# Side-chain replacements in a minibinder against a bacterial cupin

Target, a bacterial cupin domain-containing protein (possibly one domain of it): MSTEFSKGKVAIVGQSEDLNWFNTLPGEQMAIRVHSRDVGGAFTIIEVRVPPFIGPPLHYHEEREEIFEVLEGRFRFHCAGEEFEVTPGRSVVVPRNSVHGWVNLGPEAARLLFTFVSLINHSKQMKR

Starting minibinder, 87 residues: MKVILEVEDDKLLVDLDKVKEKDGYFKEIDVEVIKGKGKYKAIVKVFKDEDGNLILLYVEVKRLDKNKEYIVSYDFKTKKQELNQII

The site spanned target strands bearing Phe22, Thr24, Leu25, Ile32, Ile46 and Phe116, a loop running from Pro56 to His61, and a charged patch around Glu63 and Arg64. In the starting model, binder residues 25 to 27 lay against that loop. The binder's strands 4 to 6 covered the neighboring surface, and its C-terminal end reached target Phe116. All structures and binding outcomes described here were computed, and none was measured.

## Round 1: Tyr25 to Glu and Asn67 to Lys

For the binder carrying Tyr25 to Glu and Asn67 to Lys, predicted association was disfavored relative to the starting design. Binder Tyr25 had rested on target Leu58 and Val99, and binder Asn67 on target Ile120. The variant could not be placed reliably. A carboxylate is a poor partner for nonpolar side chains, which made Glu25 a suspect, but this round could not separate the replacements.

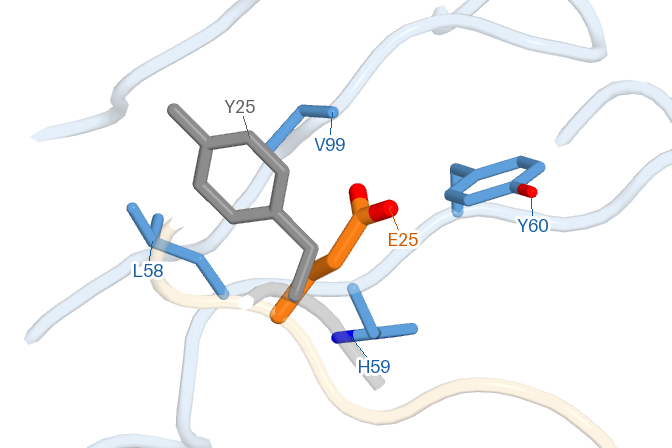
Binder Tyr25 to Glu near target Leu58, Tyr60 and Val99, with the old side chain gray, the new one orange and target residues blue. In every panel, a dashed line is a polar contact in that particular model; only those that persist from model to model count as bonds in the text.

## Round 2: Tyr25 to Phe

Upon replacement of Tyr25 with Phe, the complex was predicted to form as readily as before. The ring still covered target Leu58 and Val99, and binder Ser73 gained a hydrogen bond to the backbone of target Asn23. The hydroxyl appeared dispensable in this setting, and the starting design remained the current lead.

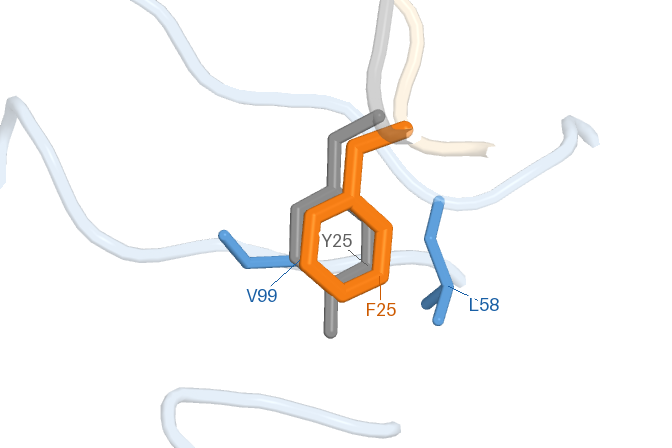
Binder Tyr25 to Phe beside target Leu58 and Val99.

## Round 3: Lys27 to Gln, Leu64 to Ile and Glu82 to Met

Replacing Lys27 with Gln, Leu64 with Ile and Glu82 with Met was likely a setback. Binder Lys27 had lain against target Tyr60, whereas Leu64 had no lasting contact and Glu82 only grazed target Asn23. No dependable binding arrangement emerged. Losing lysine's long chain against the aromatic ring may have mattered, but no replacement was isolated.

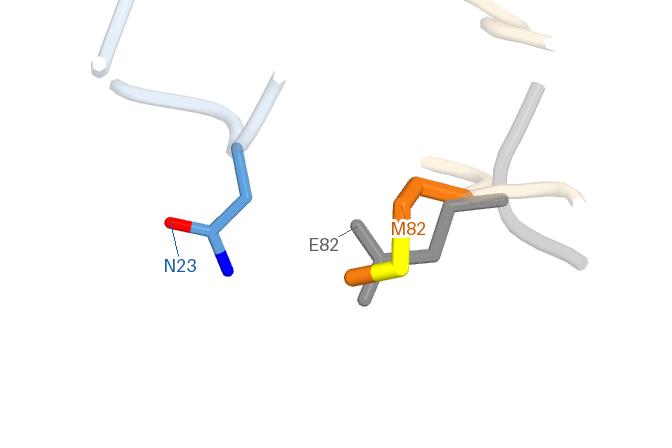
Binder Glu82 to Met near target Asn23.

## Round 4: Lys62 to Arg

With Lys62 to Arg, predicted association was on par with the current lead. On binder strand 5, lysine had made no persistent contact, while arginine formed a salt bridge with target Glu63. Exposed charge pairs compete with water, which may explain the lack of benefit. The replacement was not kept.

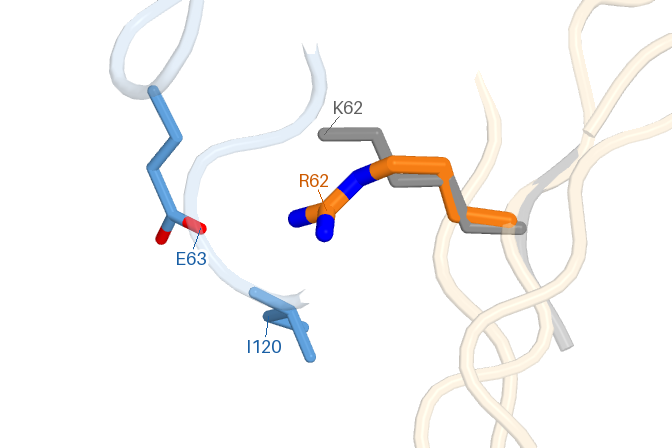
Binder Lys62 to Arg near target Glu63 and Ile120.

## Round 5: Phe26 to Ile, Leu64 to His and Glu82 to Leu

After Phe26 to Ile, Leu64 to His and Glu82 to Leu, the modelled complex formed less readily, and its geometry was uncertain. Of these binder residues, only Phe26 had been well engaged, against target Pro57. Aromatic faces pair well with proline rings, so the branched isoleucine was a plausible cause, though not a proven one.

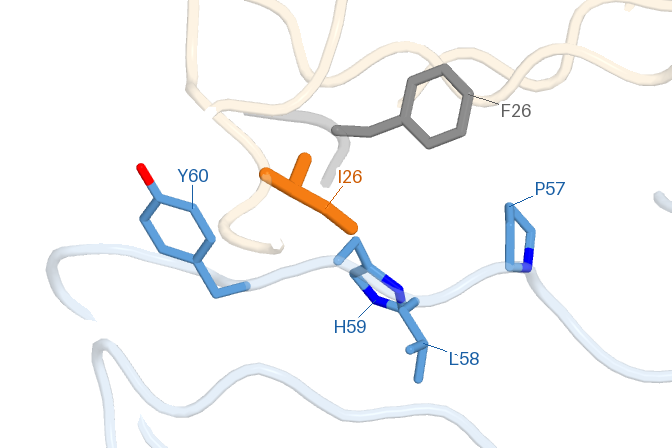
Binder Phe26 to Ile, with the variant overlaid on the earlier pose, beside target Pro57, Leu58, His59 and Tyr60.

## Round 6: Asn67 to Lys

Asn67 to Lys alone was likely a wash and was not adopted. This strand 6 position traded contact with target Ile120 for contact with target Gln125. Its tolerance of lysine pointed to Glu25 as the main problem in round 1.

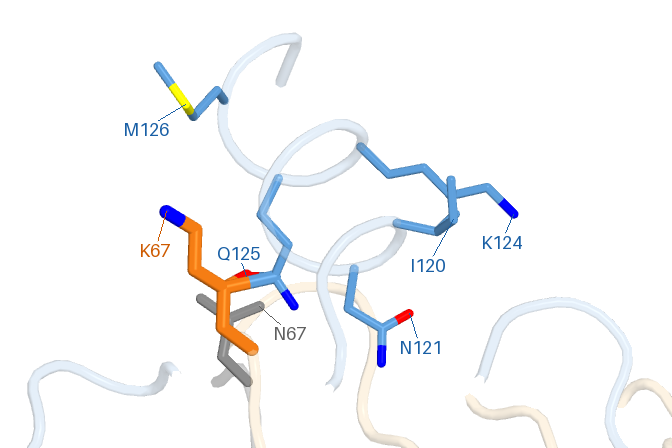
Binder Asn67 to Lys near target Ile120, Asn121 and Gln125.

## Round 7: Glu82 to Asp

For the binder carrying Glu82 to Asp, computed association matched that of the current lead, which stayed in place. Shortening this strand 7 side chain removed only a glancing contact with target Asn23, which had apparently contributed little.

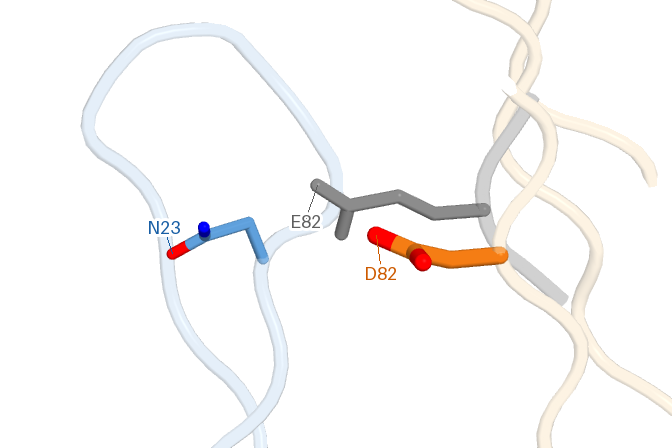
Binder Glu82 to Asp near target Asn23.

## Round 8: Ile87 to Thr

Upon Ile87 to Thr, the complex was expected to form about as readily. The binder's terminal residue stayed against target Phe116 and also met target Ser36, hydrogen bonding to it through the binder backbone. Added polar contact may have offset the smaller nonpolar surface. The current lead was unchanged.

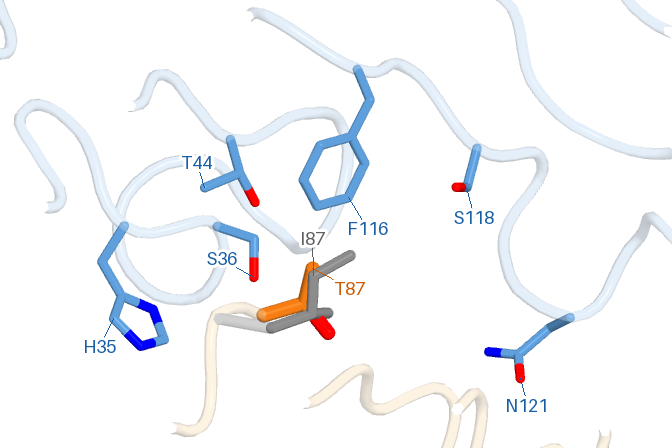
Binder Ile87 to Thr near target His35, Ser36 and Phe116.

## Round 9: Phe26 to Lys and Lys62 to Val

Phe26 to Lys with Lys62 to Val was a predicted setback, with no reliable placement on the target. Binder Lys62 had offered no stable contact to lose, but Phe26 had covered target Pro57. As in round 5, removal of that ring accompanied a poorer result, although again it was not the only change.

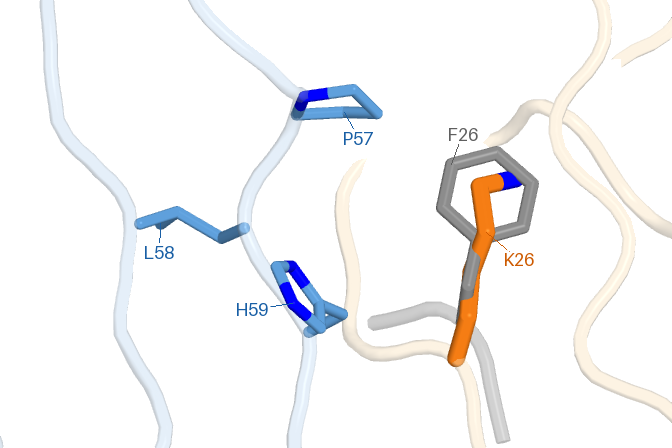
Binder Phe26 to Lys near target Pro57, Leu58 and His59.

## Round 10: Phe26 to Tyr

With Phe26 to Tyr, predicted association was favored over the current lead. Tyrosine kept the contact with target Pro57, added target His59, and formed backbone-to-backbone hydrogen bonds with target Leu58 and Tyr60. Those bonds did not involve the new hydroxyl, so the replacement probably helped by seating the binder loop more closely along the target loop. This variant became the current lead.

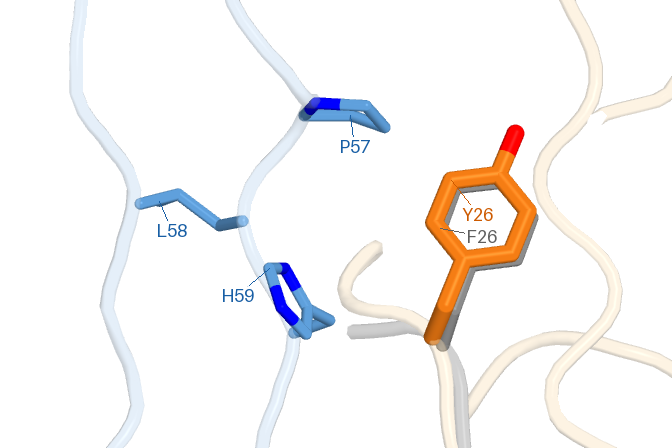
Binder Phe26 to Tyr beside target Pro57, Leu58 and His59.

## Round 11: Lys45 to Phe

Upon Lys45 to Phe, the modelled complex formed far more readily. Lysine, on binder strand 4, had touched target Pro57 and His59 and hydrogen bonded to the histidine. Phenylalanine gave up that bond but covered target Pro56 as well as Pro57 and His59, while binder Phe47 lost contact with Pro57. A flat, nonpolar ring probably suited this proline-rich surface better than a flexible, charged chain. Phe45 was carried forward.

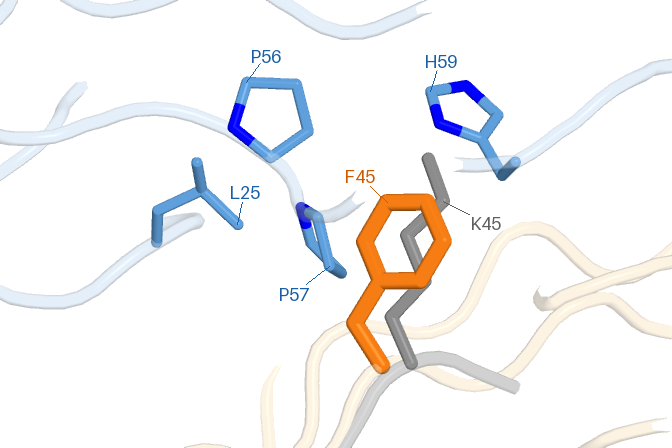
Binder Lys45 to Phe near target Leu25, Pro56, Pro57 and His59.

## Round 12: Phe45 to Ile and Ile87 to Asn

Phe45 to Ile with Ile87 to Asn was likely a major setback. The binder adopted a different pose, with Ile45 against target Phe116 instead of Pro56, Pro57 and His59. Binder Asn87 held none of the contacts that isoleucine had made with target Ser36, Phe116 and Ser118. Round 11 suggested that the lost ring mattered, but both regions had been disturbed together.

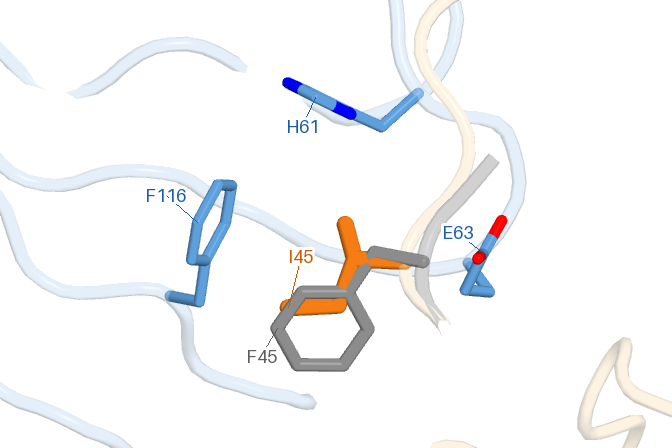
Binder Phe45 to Ile, with the old binder overlaid on the new pose, near target His61, Glu63 and Phe116.

## Round 13: Leu56 to Ala

For the binder carrying Leu56 to Ala, expected association was level with the current lead. On strand 5, leucine had only brushed target Thr24, and alanine only brushed target Pro26. Leucine's bulk seemed to add little here, and the replacement was set aside.

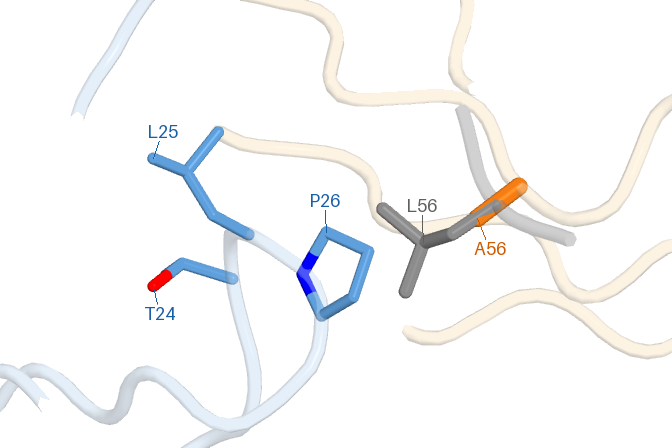
Binder Leu56 to Ala near target Thr24, Leu25 and Pro26.

## Round 14: Tyr25 to Phe

When Tyr25 to Phe was made in the current lead, the complex was predicted to form far less readily. Binder Tyr25 had still been lying on target Leu58 and Val99, but the variant had no trustworthy pose. The same replacement had been neutral in round 2, before Tyr26 and Phe45 were present. Its effect thus seemed to depend on the surrounding sequence, and the contacts did not explain why.

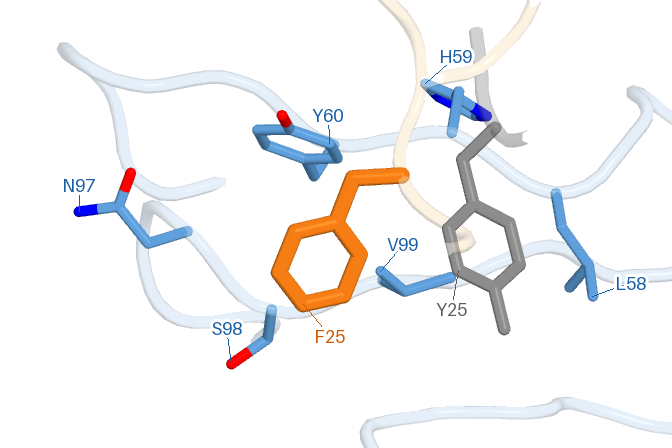
Binder Tyr25 to Phe, with the variant overlaid on the earlier pose, near target Leu58, Tyr60 and Val99.

## Round 15: Tyr58 to Ser

Tyr58 to Ser was likely a step backward. The tyrosine on binder strand 5 had spread over target Thr24, Leu25 and Met30, whereas serine only hydrogen bonded to the backbone of Thr24. Binder Ile71 gained contact with target Thr24, and binder Ser73 lost its bond to the target Asn23 backbone. The new contacts apparently could not replace the ring's broad coverage, so Tyr58 stayed.

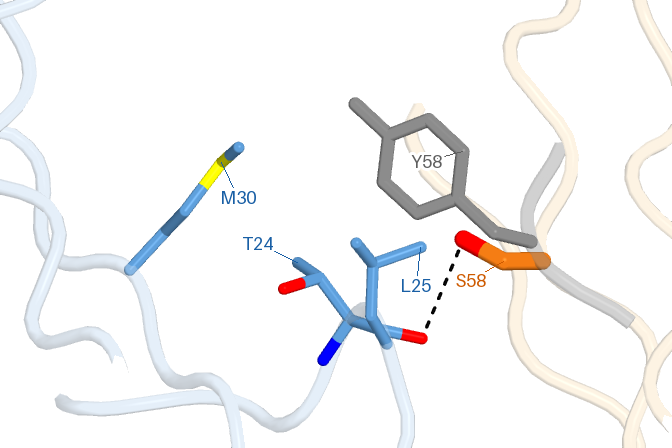
Binder Tyr58 to Ser beside target Thr24, Leu25 and Met30.

## Round 16: Ile43 to Leu and Leu56 to Gln

With Ile43 to Leu and Leu56 to Gln, computed association was favored over the current lead. Binder Leu43, on strand 4, kept target His59 but released His61. Binder Gln56 turned a marginal position into an engaged one, hydrogen bonding to the target Thr24 backbone and resting on target Pro26.

Elsewhere, binder Glu82 met target Phe22, while binder Tyr58 left target Met30 and binder Ser73 lost its bond to target Asn23. Glutamine's amide suited an accessible backbone, but neither replacement could be credited alone. Both were carried forward.

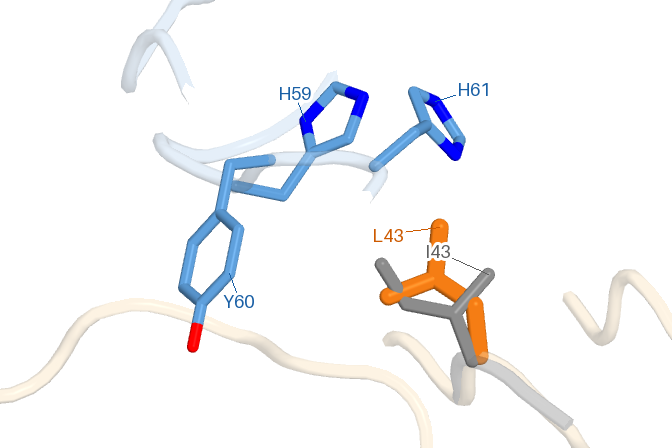
Binder Ile43 to Leu near target His59, Tyr60 and His61.

## Round 17: Gly24 to Phe, Lys62 to Arg and Ile87 to Gln

Upon Gly24 to Phe, Lys62 to Arg and Ile87 to Gln, the modelled complex formed more readily. Binder Phe24, like the loop glycine before it, had no lasting target contact. Binder Arg62 turned a faint contact with target Glu63 into a salt bridge, and binder Gln87 kept target Phe116 while adding Ser36. Binder Phe45 also reached target Leu25, and binder Asn67 left target Ile120.

Arg62 alone had been neutral in an earlier background, and the gain could not be assigned to any one replacement. All three entered the current lead.

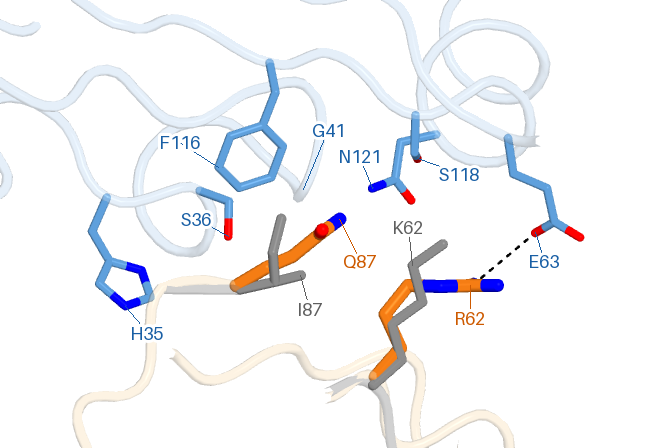
Binder Ile87 to Gln and Lys62 to Arg, with target Ser36, Glu63 and Phe116.

## Round 18: Ser73 to Val

Ser73 to Val was likely a wash. Serine, on binder strand 6, had only skimmed target Asn23 and Thr24, while valine settled against Thr24. This small nonpolar contact seemed to add little, and serine was retained.

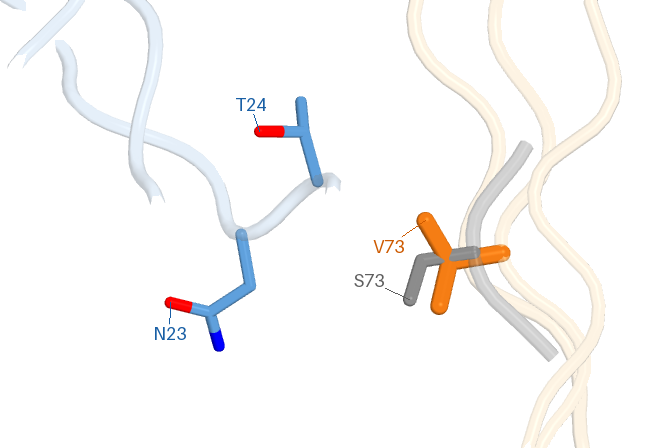
Binder Ser73 to Val beside target Asn23 and Thr24.

## Round 19: Leu43 to Gln

For the binder carrying Leu43 to Gln, predicted association was disfavored relative to the current lead. Glutamine stayed against target His59 and added a hydrogen bond to the target Tyr60 backbone, but binder Phe45 lost contact with target Leu25. The cost of removing water from an amide, or the shift at Phe45, may have outweighed the new bond. Leu43 was kept.

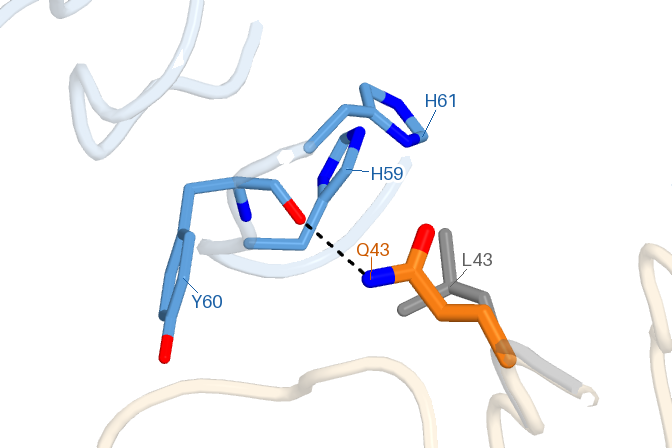
Binder Leu43 to Gln near target His59, Tyr60 and His61.

## The best design

The round 17 design was the best overall, with a confidently modelled interface and predicted binding far better than the start. It carried Gly24 to Phe, Phe26 to Tyr, Ile43 to Leu, Lys45 to Phe, Leu56 to Gln, Lys62 to Arg and Ile87 to Gln.

Final sequence: MKVILEVEDDKLLVDLDKVKEKDFYYKEIDVEVIKGKGKYKALVFVFKDEDGNLIQLYVEVRRLDKNKEYIVSYDFKTKKQELNQIQ

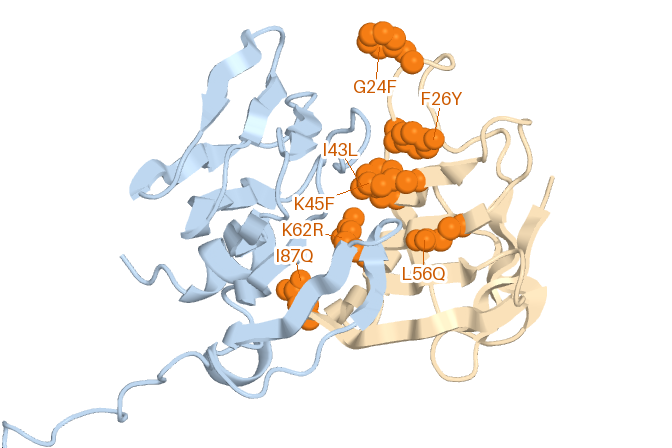
The whole final complex, with the target pale blue, the binder pale orange and side chains that differ from the start as orange spheres.

## What this target wants from a binder

The predictions favored aromatic coverage of the target's Pro56 to Tyr60 loop and the adjacent strand. The clearest gains came from binder Phe45 over the prolines and His59, and binder Tyr26 with its backbone paired to the loop. Binder Tyr25 on target Leu58 and Val99, and binder Tyr58 on target Thr24 and Leu25, were worth preserving. Nonpolar leucine was preferred to glutamine at binder position 43.

Binder Ile71 on target Phe22 and Met30, binder Ile86 on target Ile32, Ile46 and Phe116, and the salt bridges from binder Glu60 and Glu69 to target Arg64 appeared in both the starting and final models but were never varied. Binder Gln56, Arg62 and Gln87 supplied polar partners, though they improved predictions only in combination with other replacements.

The predictions argued against shrinking the binder's interface rings or replacing them with charged or branched side chains, although much of that evidence came from combined replacements. They also cautioned against giving up nonpolar packing for a hydrogen bond, and against assuming that a replacement tolerated in one background would be tolerated in the next.